# Side chains at the interface of a minibinder and a cellobiose-specific IIA component

The target is the cellobiose-specific IIA component of a phosphotransferase system (PTS) from Bacillota.

Target sequence: MENEIFEIISHGGNARAYAFEAVKKAQEGNIKEAEELLVKAQEELDIAHNTQTKLIQAEINGENLQMNLLMVHAQDHLMTAISEKNLIEQIVNLCKKLEEKK

The binding site is a largely helical surface, where the starting design, an 86-residue minibinder, rests its first two helices and the loop between them.

Starting design: SPAAQHAFQMYVFSQIDKAAKHAVDVADNTDDSEDEIEKLIDSLMDVIAKGIGILEYAKENNASDEEIEAAAKEVQKAFDEFFKNN

The two are predicted to dock like this:
């Protein structure tokens, strides 16, 4: 269980890193590279989300729904990463529109 | 409280999402110049940074529920100004 919780945190962190790099590339005009980085960000979020879903199902089926501070932190960290990726995707779209006007 | 902190976080990100969607809609539905689109992006990035900054300050200082309510009004004012100007 702790290994899966750290997996959620790790993949969420990777997604955030890819998304921030995507914004940097988009602001430089490198839209294709930014879009590729957003795909990588989404792949990391999918892994973290699948792990979270697996843990929630296991806790329900095991009848021991014990939420510790680490699991709460991991879920909050993942929600933040998802929100950031969605925001950054919109920013990349705006940057893409700017590049089309140049 | 933890509940108020969580609700405030959800509020801030909902405002950010609304502002970002609005900016995309504006860019899609107007024949804006390069300068106008760049100003829109800068304005969006500025209001996002302000909203996240207020949220993070409240978290770092273990803001009371009254302080969180004041912070939420501050966030609302910042995003209202963004929507007024864009």
């Amino acid at each position: 269980m702790e290994n899966e919780i750290f997996e959620i945190i790790s993949h969420g962190g990777n997604a955030r890193a890819y998304a921030f790099e995507a914004v940097k590339k988009a602001q430089e005009g490198n839209i294709k590279e930014a879009e590729e980085l957003l795909v990588k960000a989404q792949e990391e979020l999918d892994i973290a989300h699948n792990t979270q879903t697996k843990l929630i199902q296991a806790e329900i089926n095991g009848e021991n729904l014990q939420m510790n501070l680490l699991m709460v932190h991991a879920q909050d960290h993942l929600m933040t990463a998802i929100s950031e990726k969605n925001l950054i995707e919109q920013i990349v779209n705006l940057c893409k529109k700017l590049e089309e006007k140049k | 409280s933890p509940a108020a902190q969580h609700a405030f976080q959800m509020y801030v990100f909902s405002q950010i999402d609304k502002a970002a969607k609005h900016a995309v809609d504006v860019a899609d539905n107007t024949d804006d110049s390069e300068d106008e689109i760049e100003k829109l992006i800068d304005s969006l990035m500025d209001v996002i940074a302000k909203g996240i900054g207020i949220l993070e300050y409240a978290k770092e200082n273990n803001a009371s529920d009254e302080e969180i309510e004041a912070a939420a009004k501050e966030v609302q004012k910042a995003f209202d100004e963004f929507f007024k100007n864009n």

The site runs from target M79 past the nonpolar L87, I91, L94 and L98 to the lysines K97, K101 and K102. All structures and outcomes here are computed predictions, untested by experiment. Each variant mutates the working design, meaning the best binder so far, and is compared with it.

## 1. What does L44→G do?

It is predicted to diminish binding, so L44 stays. This leucine on binder helix 2 only grazes target I91 and L94, yet with glycine the binder cannot be placed reliably. Glycine may destabilize the helix or leave a gap in the binder's own packing.

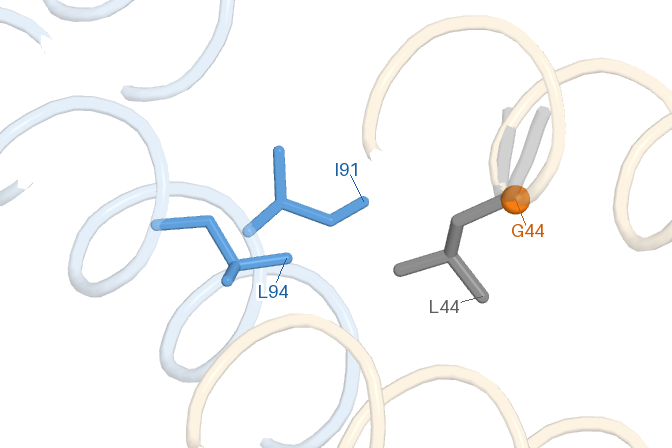
L44→G overlaid on the earlier pose near target I91 and L94, with the old side chain gray, the new one orange and target residues blue. Only one of the repeated predictions is pictured each time, with dashes for its possible hydrogen bonds; the description keeps to bonds found in a majority of the models.

## 2. How does Q9→M + A20→I + I52→Y fare?

Predicted affinity rises, and this becomes the working design. On binder helix 1, M9 remains marginal to the interface, while I20 adds target L87 and I91 to alanine's contact with Q90. On helix 2, position 52 previously had no steady partner, but tyrosine lies against target F20 and E84 and hydrogen-bonds to the latter. Its long ring and hydroxyl plausibly suit this mixed patch, though no single mutation can take the credit.

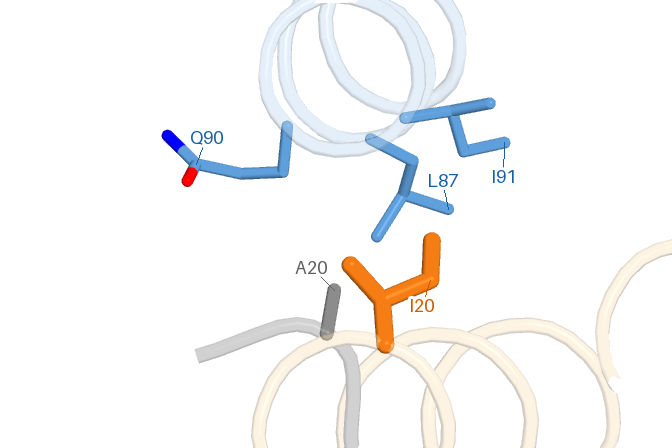
A20→I beside target L87, Q90 and I91.

## 3. Does V24→M make a difference?

The prediction hardly moves, and V24 is kept. Valine on binder helix 1 skims target L94, whereas methionine settles against N93 and L94. The added contact brings no evident benefit.

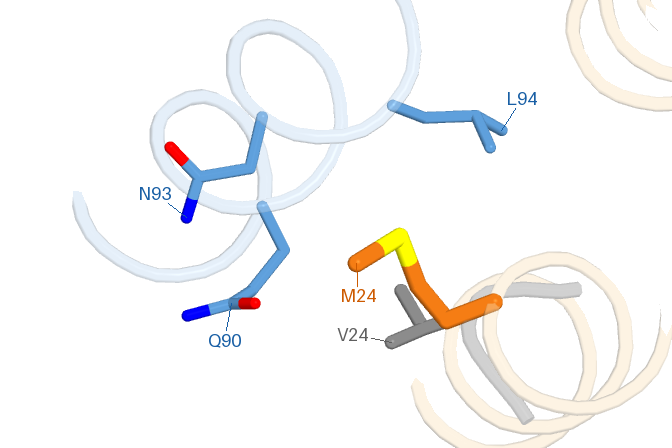
V24→M with target Q90, N93 and L94.

## 4. What comes of I37→V + L44→R + M45→E?

The variant comes out far behind in the prediction, lacks a dependable pose and is dropped. In the working design, these helix 2 residues face the target: I37 meets L98 and K101, L44 brushes L94, and M45 meets Q27 and I91. Placing charges on this largely nonpolar face is a likely cost, but their effect cannot be separated from that of shortening I37.

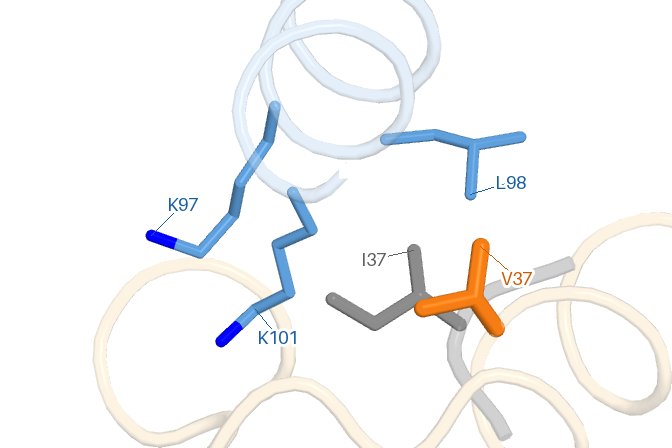
I37→V superimposed on the earlier pose, with target K97, L98 and K101.

## 5. What happens with I20→M?

Predicted affinity falls, so I20 remains. Methionine reaches the same target residues, L87, Q90 and I91, but other contacts shift. Binder H6 and M9 gain target M79, and M9 also gains D76, while binder F13, D17 and Y52 lose target E84, L87 and F20, respectively. The longer side chain may nudge helix 1 into a poorer fit.

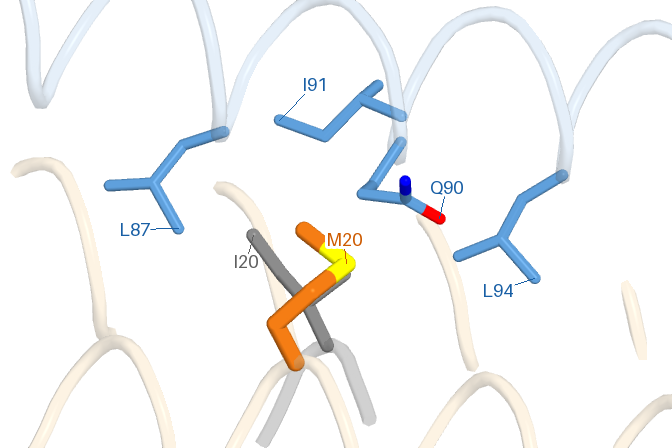
I20→M among target L87, Q90, I91 and L94.

## 6. How does the design respond to I48→S?

The mutation is predicted to boost binding and is carried forward. Isoleucine on binder helix 2 has only a glancing contact with target I91, while serine sits against L87. Binder M9 and M10 gain target M79, and M9 gains D76, although binder F13, D17 and I20 give up some contacts. Removing bulk may let the helices settle more comfortably.

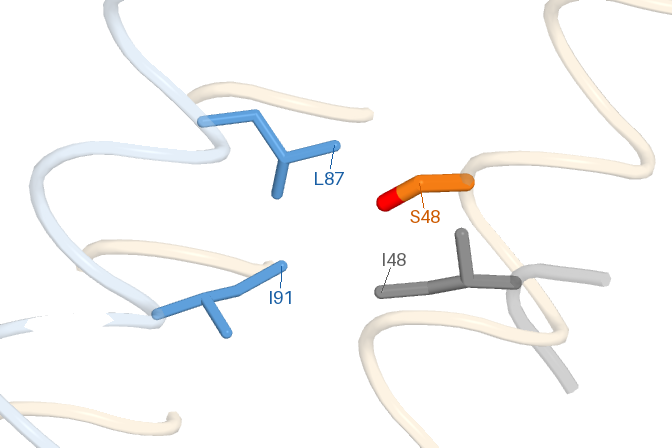
I48→S next to target L87 and I91.

## 7. Where does I37→W + I41→M + D42→N land?

It lands behind the working design in the prediction and is set aside. On binder helix 2, W37 keeps target L98 but trades K101 for K97. M41 retains target L94 and C95, and N42, like the aspartate, scarcely reaches Q27. Binder D32 loses its backbone hydrogen bond to target K101, and binder E34 exchanges packing against K101 and K102 for a salt bridge to K102. The bulky tryptophan may displace the loop, though it is not tested alone.

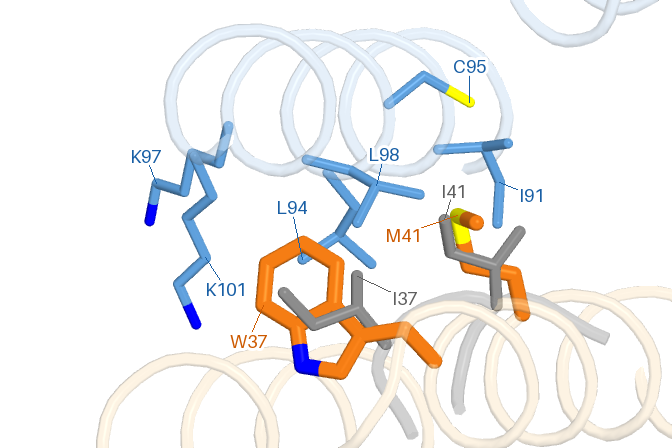
I37→W + I41→M with target I91, L94, C95, K97, L98 and K101.

## 8. What is the effect of M9→Y + A23→L + I37→Y?

Predicted affinity falls sharply, and the working design stands. Binder Y9 loses methionine's contacts with target D76 and M79 and merely brushes T80, while L23, also on helix 1, stays at the fringe of target L94. Binder Y37 keeps target L98 and K101, but the binder's D32 hydrogen bond disappears again. A new one from binder H6 to target D76 does not make up the loss. Either ring could be a poor fit.

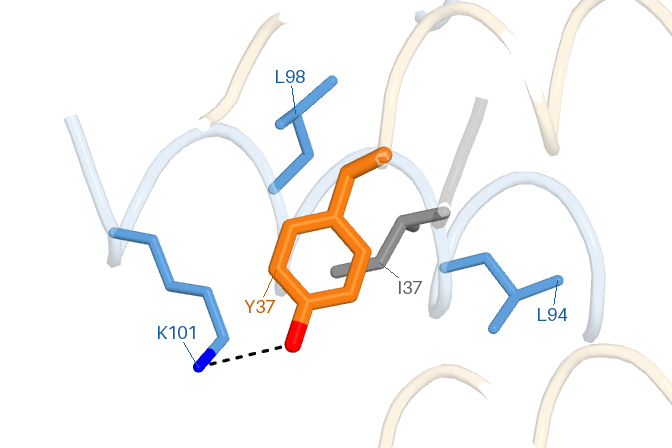
I37→Y alongside target L94, L98 and K101.

## 9. What about F13→E?

This mutation is predicted to diminish binding greatly, so F13 stays. Its ring on binder helix 1 covers target M79, T80 and S83, whereas glutamate makes only faint contact with T80, S83 and L87. Binder M10 and S48 lose their packing too, and D32 its hydrogen bond. The patch appears to need a broad nonpolar surface, which a charged side chain cannot supply.

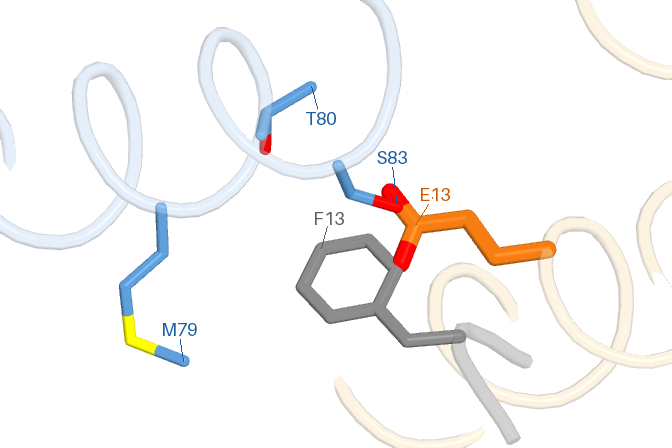
F13→E facing target M79, T80 and S83.

## 10. How does I20→A compare?

It comes out ahead in the prediction and joins the working design. Restoring the starting alanine gives up target L87 but keeps Q90, and binder V24 now rests against target L94. Since alanine outranks isoleucine, which earlier outranked methionine, a small residue probably lets helix 1 sit closer. This also suggests that variant 2 owed its gain to its other mutations.

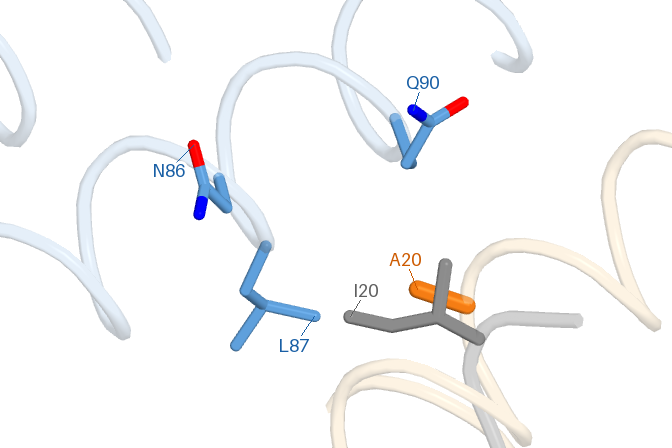
I20→A near target N86, L87 and Q90.

## 11. What follows from A20→N + V24→Y + L44→M?

A steep fall in predicted affinity follows, and none of the mutations is kept. Binder N20 adds target L87, Y24 leaves target L94 for N93 and K97 while keeping Q90, and M44 loosens leucine's contact with target L87. Crowding at position 20 would fit the earlier results, but any of the three could contribute.

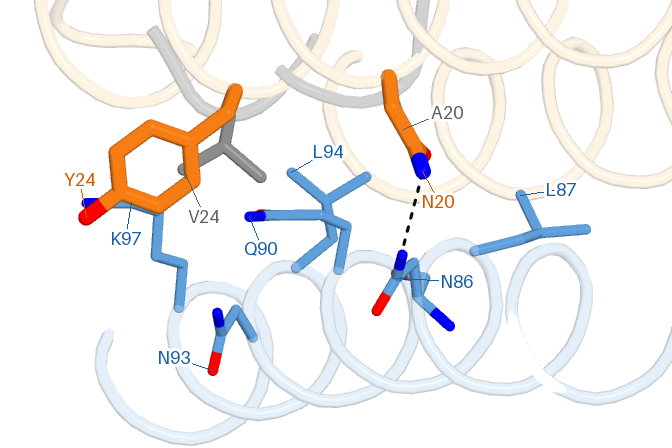
A20→N + V24→Y with target N86, L87, Q90, N93, L94 and K97.

## 12. What does I41→M do alone?

Predicted binding is essentially level, so I41 is retained. Methionine preserves the contacts with target L94 and C95 and adds I91. Either nonpolar side chain seems acceptable, which points toward the other mutations as the trouble in variant 7.

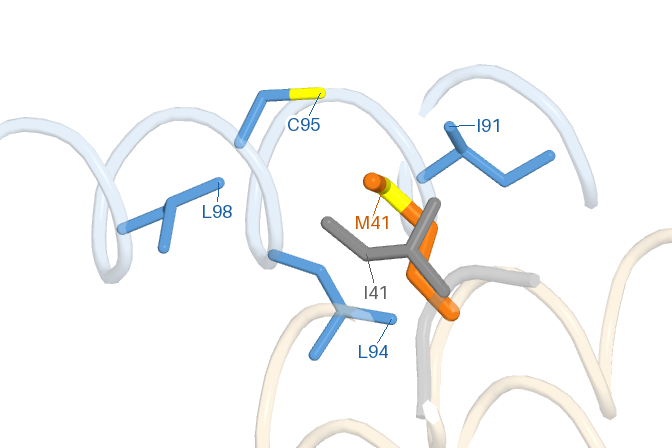
I41→M against target I91, L94, C95 and L98.

## 13. How does I37→M turn out?

The variant roughly ties in the prediction and is not adopted. Methionine keeps target L98 and K101 and adds L94 and K97, while binder E34 loses K101. The binder's D32 hydrogen bond survives, so a flexible chain may fit beside the loop more easily than a ring.

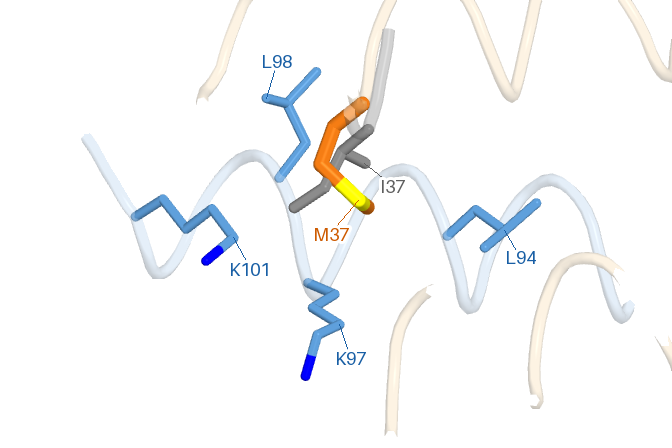
I37→M amid target L94, K97, L98 and K101.

## 14. What changes with H22→K + E34→P + E38→K?

Predicted affinity holds about steady, leaving the working design as it is. Position 22 on binder helix 1 has no consistent target contact either way. On helix 2, P34 keeps target K101 but loses L98 and K102, and K38 lets go of target L98. The lost contacts appear dispensable, unless the mutations offset one another.

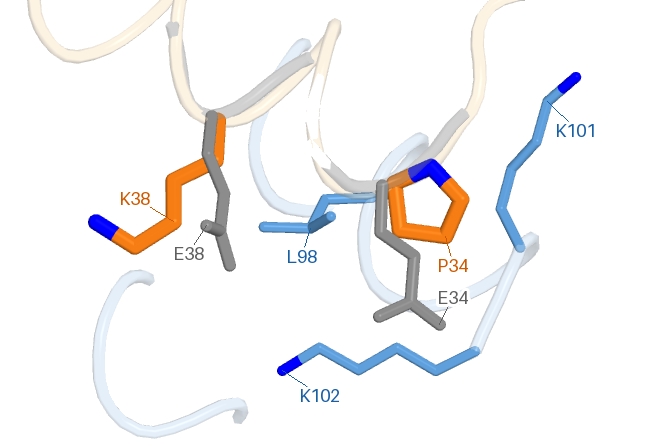
E34→P + E38→K beside target L98, K101 and K102.

## 15. Where does H6→I leave the design?

It leaves predicted binding about the same, and H6 stays. Histidine, early in binder helix 1, touches target M79, while isoleucine finds no lasting partner. That contact probably contributes little.

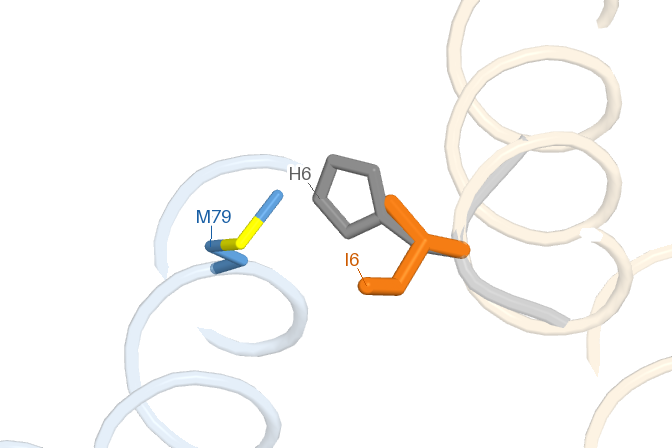
H6→I with target M79.

## 16. What results from L40→V?

The prediction shows no clear change, so L40 is kept. Both side chains on binder helix 2 only graze target L94, which may explain why the shorter one is tolerated.

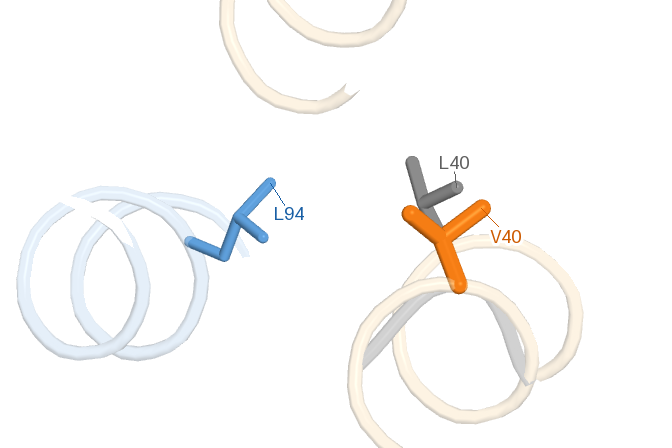
L40→V near target L94.

## Which design ranks highest?

Variant 10 does, coming out far ahead of the start in the prediction, with a confidently modelled interface. It carries Q9→M + I48→S + I52→Y.

Final design: SPAAQHAFMMYVFSQIDKAAKHAVDVADNTDDSEDEIEKLIDSLMDVSAKGYGILEYAKENNASDEEIEAAAKEVQKAFDEFFKNN

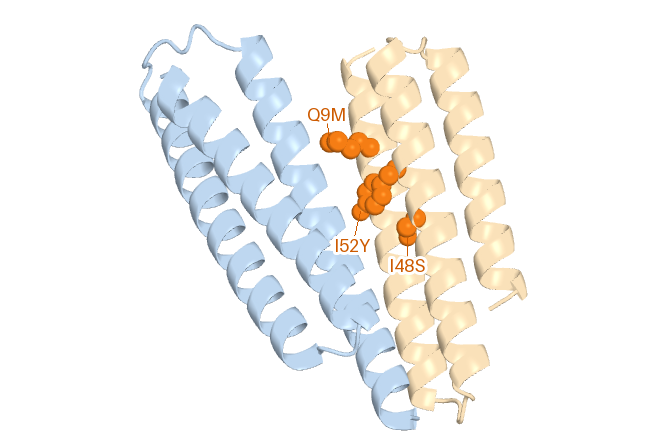
The final complex, with the target pale blue, the binder pale orange and side chains that differ from the start as orange spheres.

## What does this target want from a binder?

The predictions favor nonpolar cover around target M79 from binder M9, M10 and especially F13. Along target L87, I91, L94 and L98, they favor aliphatic side chains at binder positions 16, 24, 37, 41, 44 and 45, with methionine tolerated at 24, 37 and 41. Small residues do best at binder positions 20 and 48.

Polar contacts complete the modelled interface, though none is tested in isolation. Binder Y52 hydrogen-bonds to target S83 and E84, binder D28 and D31 form salt bridges with target K97 and K101, and binder D32 makes a backbone hydrogen bond to that same K101.

The predictions disfavor glutamate at binder position 13, glycine at 44 and bulk at 20. Less certainly, since the evidence comes from combined mutations, they also disfavor charges at 44 and 45 and aromatic rings at 9, 24 and 37.